Scientist: The target is a DUF1659 domain-containing protein from Vagococcus.

Target sequence: METIFESKKLELIYEGIGEEKARKQNFGNIKEDTTNEDLAGFASLMGQLAPVEENINSVFVLEKQQINLK

Starting nanobody, numbered sequentially along the chain: EVKLVESGGGLVQPGGSLRLSCAASGFTGDLISMGWYRQTPGKQRDLVADIFPYDIVEYGDSVKGRFTISRDNTKNTVYLQMNSLKPEDTAVYYCARRSMSRGIARRYWGQGTQVTVSS

Co-folded model of the target and the binder:
Amino acid sequence: METIFESKKLELIYEGIGEEKARKQNFGNIKEDTTNEDLAGFASLMGQLAPVEENINSVFVLEKQQINLK
Amino acid sequence: EVKLVESGGGLVQPGGSLRLSCAASGFTGDLISMGWYRQTPGKQRDLVADIFPYDIVEYGDSVKGRFTISRDNTKNTVYLQMNSLKPEDTAVYYCARRSMSRGIARRYWGQGTQVTVSS
């Protein structure tokens, strides 16, 4: 059985302060070898660039793999 | 002294291709991103493409699938490969770099290079 990397995405969820709605930011071209530690550092950087009324709420890494049954 | 030098602009027919280059020098802050914006007269500068650490990329909606941003191994030069060019892509293309020093992000601009898509 063989597993084939297909794609990796990063989704950043920002929360607003008070009644402001959450905002999402998506990156759809993440390299297979970019580690979760690297992505956490990147997310922290993006949080520093965000407006003062927003904070990073959640960071999701979405990886799609094909399982080859043969 | 910090410097961003663009090259590769010019006149091209619709459906054609161009490759822009931007070389950075003199920067000492931590690199956040480097990329390209474009501006037509009377309008604000719009994102074309931006490349972040780990080669994470972001594209403007109107150029997705047609333009590709990349950079060399030193991360001081970025390239924009522009394919399937349309008259609507006519603009001044500005190289932009964001660097962070002591918790302060700063954005720097090149002089711009004209891209004209016309028969």

All structures and effects on binding here are computed predictions, not measurements.

How does the binder with P53I/V57I in CDR2 compare with the starting design?

Colleague: It probably outperforms it and becomes the current lead. Binder P53 rests on target F42, and isoleucine also reaches L45 on the same helix. At binder position 57, valine lies against target N29, whereas isoleucine only grazes target F27 and G28. The added hydrophobic contact may help, but neither edit can be credited alone.

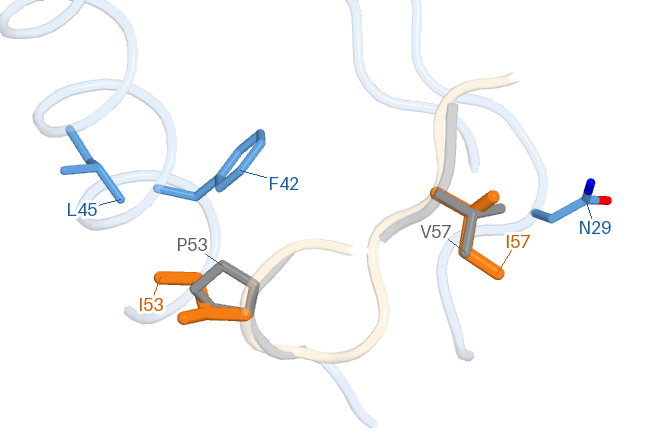
P53I/V57I, with old side chains in gray, new ones in orange, and target N29, F42 and L45 in blue. Here and below, any dashes link polar atoms that lie close in one sampled model; the text goes by what most predictions agree on, which may be fewer bonds.

Scientist: Would I32M/Y54T/R98W make a stronger or a weaker candidate?

Colleague: Much weaker, the prediction suggests. In the lead, binder I32 in CDR1 touches target L45 and L49, binder Y54 covers target T34, D38 and F42, and binder R98 in CDR3 brushes target L49. The candidate has no reliable placement on the target, so there are no new contacts to explain the loss.

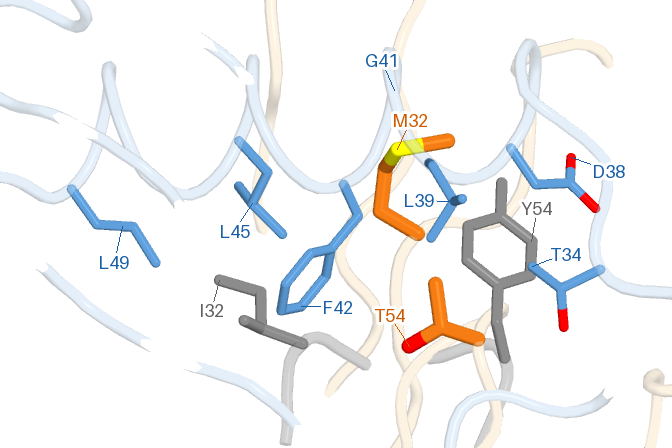
Y54T and I32M near target T34, D38, F42, L45 and L49.

Scientist: Is I32N/R98Q tolerated without loss of affinity?

Colleague: No, predicted affinity falls. Binder N32 still meets target L45 and L49, and binder Q98 sits more fully against that L49 than arginine does. Since contact persists, the cost may be chemical: a polar amide is a poor partner for leucines.

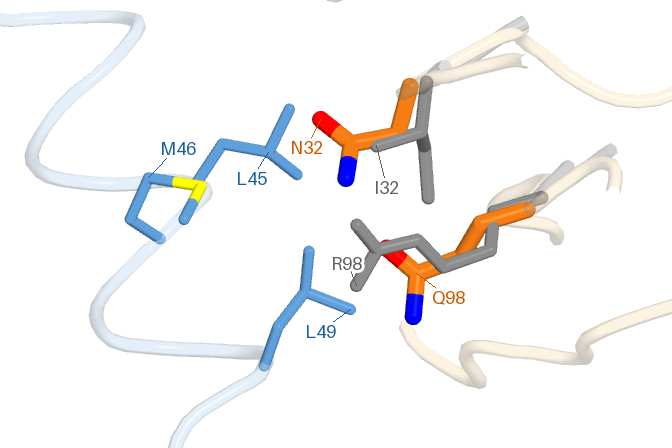
I32N/R98Q beside target L45, M46 and L49.

Scientist: True or false: relative to the current lead, I32L/F52N/Y54L would favor binding.

Colleague: False; it is expected to disfavor binding heavily, and no dependable complex emerges. In the lead, binder F52 lies against target F42 and M46. Replacing that ring with a small polar group could leave the hydrophobic patch poorly covered, although the other edits may contribute.

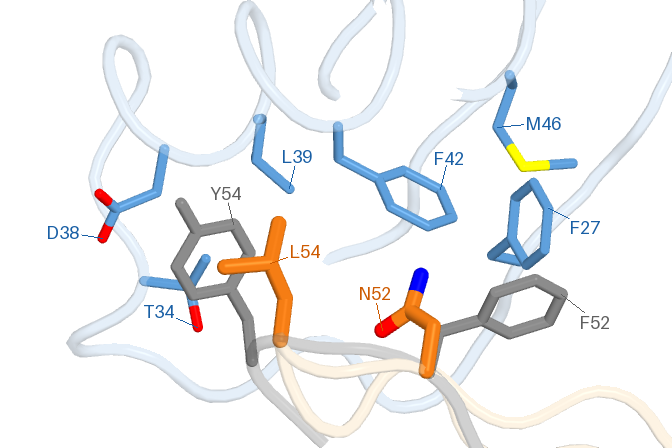
Y54L and F52N laid onto the earlier design's pose, with target F27, D38, F42 and M46.

Scientist: How does I53P/Y54L/D55G compare with the current lead?

Colleague: It probably does better, and it takes over as lead. Binder D55 gives up a salt bridge to target K31, while the glycine's backbone hydrogen-bonds to target N29. Binder I57 gains a backbone-to-backbone hydrogen bond with target G28 and contact with N29 next to it, and binder E58 settles against target Q25.

Meanwhile, binder positions 53 and 54 lose their steady contacts, and binder I32 leaves target L45. Glycine's flexibility may let CDR2 align with the target's strand, outweighing those losses, but its effect is not isolated.

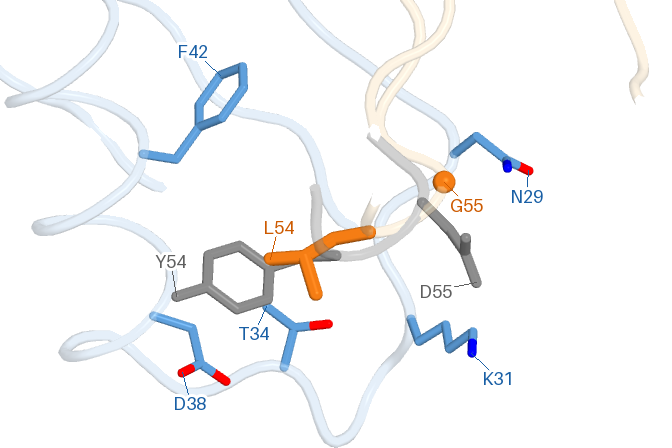
Y54L and D55G with target N29, K31, T34, D38 and F42.

Scientist: Would P53I/I56L bind more strongly or more weakly?

Colleague: Neither; it is predicted to be about equivalent, so the lead stays. Binder I53 reaches target F42, and binder R98 gains contact with target L49. Leucine at binder position 56 touches target F27, I30 and F42, just as isoleucine does. The extra contacts bring no evident gain.

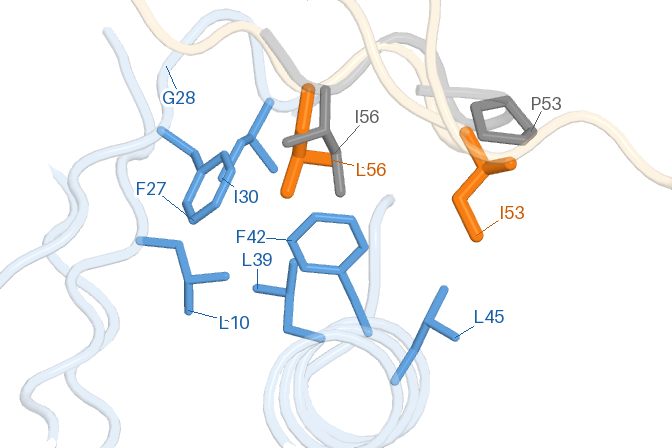
P53I/I56L among target F27, I30, F42 and L45.

Scientist: Can the lead take P53I/G55D/R98L without losing affinity?

Colleague: No, modelled affinity drops. Binder D55 recovers the salt bridge to target K31, and binder I32, I53, L54 and L98 gain contact with target L45, F42, D38 and L49, respectively. However, the backbone hydrogen bonds to target G28 and N29 disappear, suggesting that they matter more than those additions.

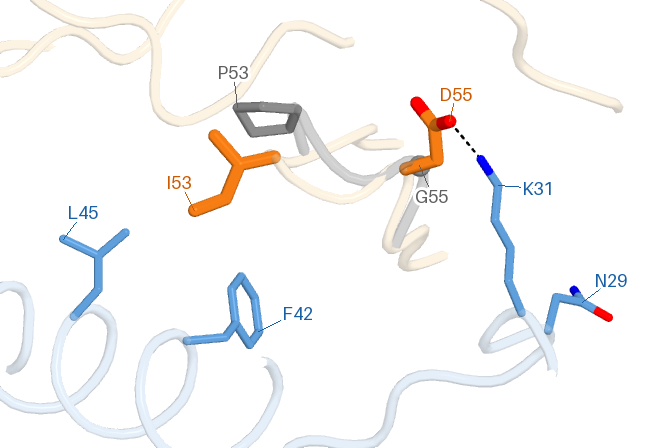
G55D and P53I with target N29, K31, F42 and L45.

Scientist: True or false: G55D/R98L, keeping the proline, would favor binding.

Colleague: False; binding is computed to weaken. Again binder D55 pairs with target K31 and binder L98 meets target L49, and again the hydrogen bonds to target G28 and N29 go. The loss therefore does not require P53I. Aspartate is the likelier cause, since it sits where the bonds break.

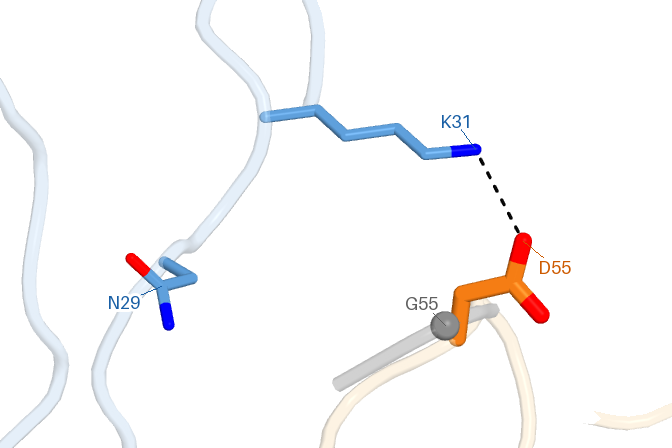
G55D beside target N29 and K31.

Scientist: How does P53L/I56M/I57V fare against the current lead?

Colleague: It probably underperforms. Binder position 53 still has no steady partner, and binder V57 keeps the backbone bond with target G28. Methionine at binder position 56 retains target I30 and F42 but trades F27 for L39. A branched side chain may fit there better, though the edits cannot be separated.

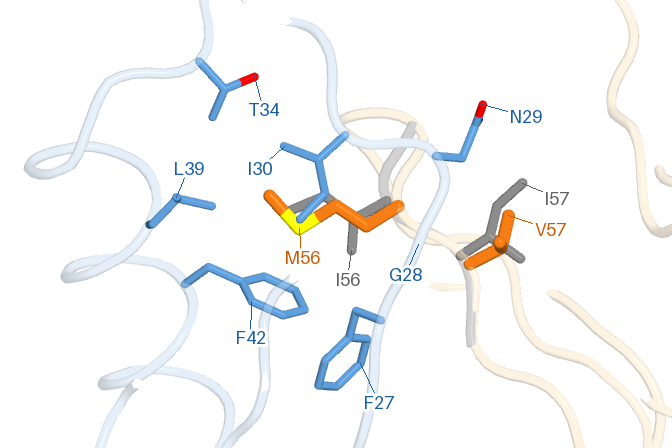
I56M and I57V with target F27, G28, I30, L39 and F42.

Scientist: Would I57T/E58Q/R98H be a stronger or a weaker candidate?

Colleague: Far weaker, by prediction. Binder T57 keeps the backbone bond with target G28 and adds another hydrogen bond to it, while binder H98 rests on target L49. But binder E58 hydrogen-bonds to target Q25 and lies against both it and F27, and glutamine keeps only the F27 contact. Losing that bond, or making position 57 polar, may be costly.

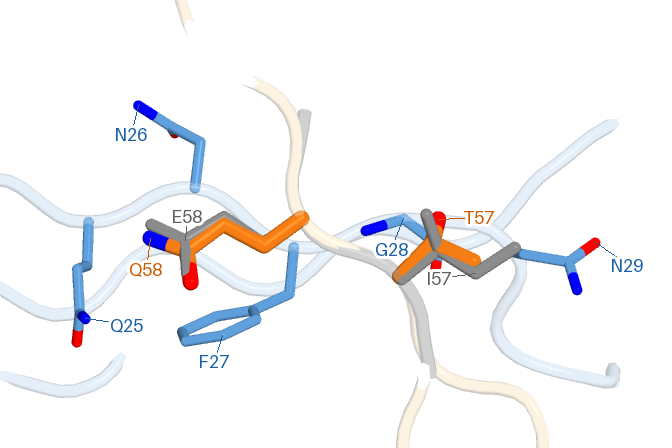
I57T and E58Q along target Q25, F27, G28 and N29.

Scientist: Is I56L/R98L tolerated without loss of affinity?

Colleague: Yes, and predicted affinity even improves, making this the current lead. Binder L56 keeps target F27, I30 and F42, and binder L98, like the arginine, only skims target L49. Elsewhere, binder P53 now meets target F42 and binder L54 meets target D38, so the loop may sit more snugly. I56L brings no gain alongside P53I, and the contacts do not reveal which edit matters here.

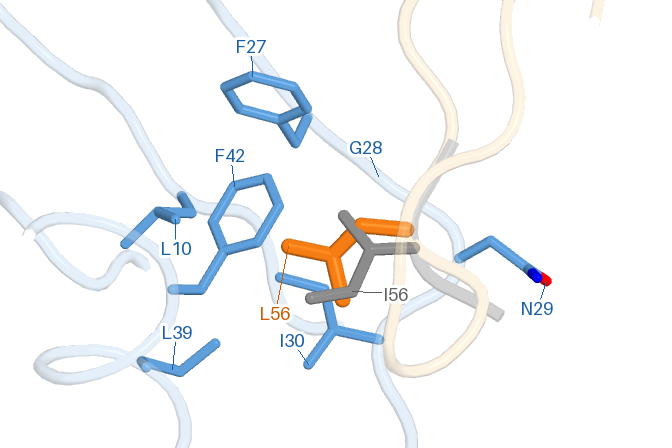
I56L among target L10, F27, I30, L39 and F42.

Scientist: True or false: L56F/I57N/E58H would improve on that lead's binding.

Colleague: False; binding is expected to suffer greatly, with no trustworthy bound arrangement. These edits replace the binder stretch that follows target Q25 through I30. Phenylalanine might crowd the leucine's site, and histidine might not replace glutamate's hydrogen bond, but both ideas are conjecture.

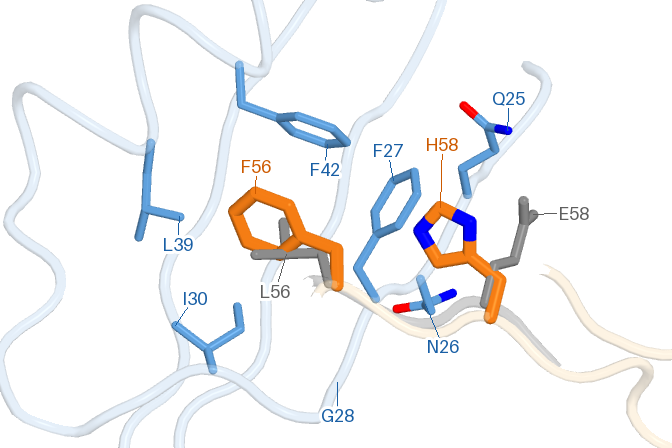
L56F and E58H laid onto the earlier design's pose, with target Q25, F27, I30 and F42.

Scientist: How does F52M/L54I measure up to the current lead?

Colleague: It probably falls far short, and its position on the target is uncertain. In the lead, binder F52 spans target F27, F42 and M46, while binder L54 touches target D38. Both replacements are hydrophobic, so shape seems to matter: methionine lacks the flat ring, and isoleucine branches closer to the backbone.

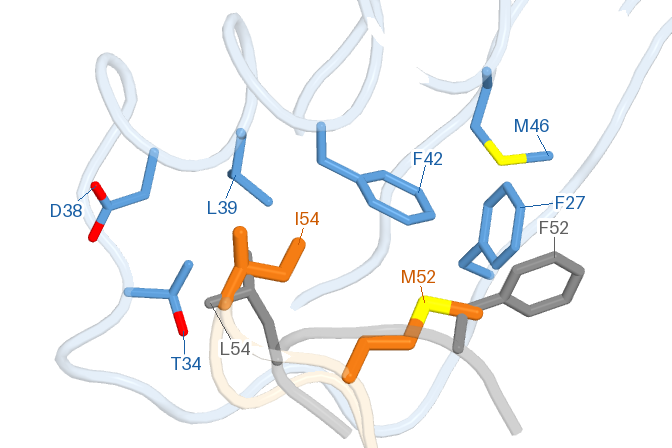
F52M/L54I near target F27, D38, F42 and M46.

Scientist: Would F52W/P53S/L98D strengthen or weaken binding?

Colleague: Weaken it sharply, according to the prediction, which finds no convincing placement. Tryptophan may be too large for the site of binder F52, serine removes proline's rigidity beside target F42, and aspartate could put a charge near target L49. Any of these could contribute.

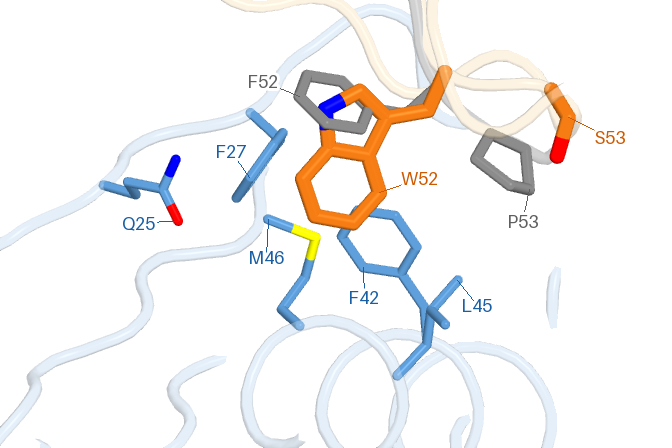
F52W and P53S laid onto the earlier design's pose, with target F27, F42, L45 and M46.

Scientist: Does affinity hold up with G55L/E58T?

Colleague: No, a large loss is predicted. Binder L55 keeps the backbone hydrogen bond to target N29. Binder T58 still touches target F27, but hydrogen-bonds to the backbone of target N26 and leaves Q25. Threonine may be too short to do glutamate's job, or leucine may strain a turn suited to glycine.

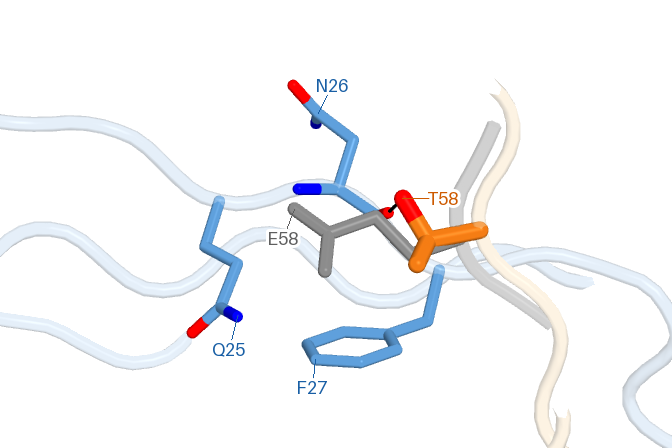
E58T beside target Q25, N26 and F27.

Scientist: True or false: relative to the current lead, F52I/E58H would favor binding.

Colleague: False; modelled binding is much poorer, and the complex is too uncertain to read. The edits remove both the ring that meets target F27, F42 and M46 and the carboxylate that bonds to target Q25. Either loss could be responsible.

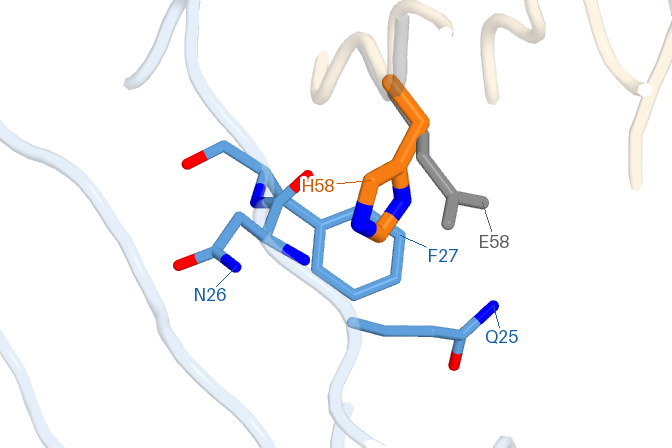
E58H laid onto the earlier design's pose, with target Q25, N26 and F27.

Scientist: How does P53M/L56M compare with the current lead?

Colleague: It probably does worse. Binder M53 keeps contact with target F42, and binder M56 adds target L39 to F27, I30 and F42, while binder L54 loses target D38. Flexible methionines may cost more to hold in place than proline and leucine, though the contacts alone do not settle it.

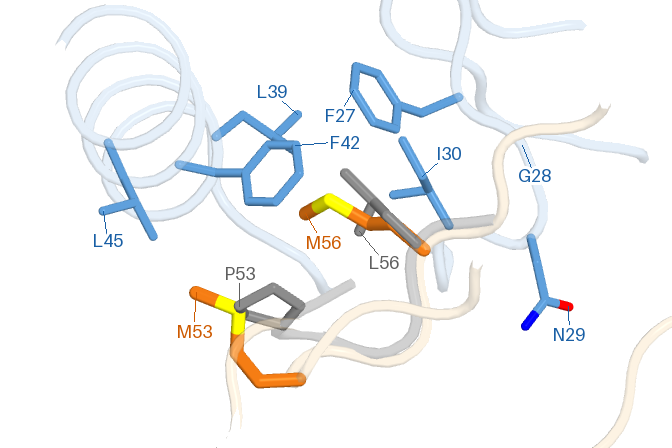
P53M/L56M among target F27, I30, L39 and F42.

Scientist: Which candidate ranks highest overall?

Colleague: The one carrying Y54L/D55G/I56L/V57I/R98L relative to the start. It is predicted to bind far better than the starting design, with a confidently modelled interface.

Its sequence: EVKLVESGGGLVQPGGSLRLSCAASGFTGDLISMGWYRQTPGKQRDLVADIFPLGLIEYGDSVKGRFTISRDNTKNTVYLQMNSLKPEDTAVYYCARLSMSRGIARRYWGQGTQVTVSS

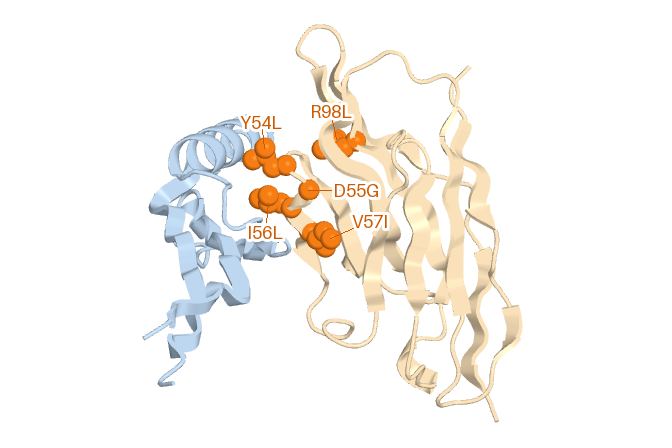
The final complex, with the target in pale blue, the binder in pale orange, and side chains that differ from the start as orange spheres.

Scientist: What does this target want from a binder?

Colleague: The predictions favor a CDR2 that covers a hydrophobic patch while hydrogen-bonding along the neighboring strand. For the patch, they favor phenylalanine at binder position 52 against target F27, F42 and M46, and leucine or isoleucine at 56 against target F27, I30 and F42. Along the strand, they favor glycine at binder position 55 and isoleucine at 57, whose backbones bond to target N29 and G28, and glutamate at 58 reaching target Q25. Around this core, binder I32, P53 and L54 rest on target L49, F42 and D38, respectively, while binder L98 is peripheral.

They disfavor candidates that replace binder F52 or E58, put methionine or phenylalanine at 56, make 32 polar, or gain the salt bridge to target K31 at the expense of the backbone bonds. Because every candidate combines edits, these preferences are inferences, but together they suggest that side-chain shape and backbone pairing matter more here than simply adding contacts.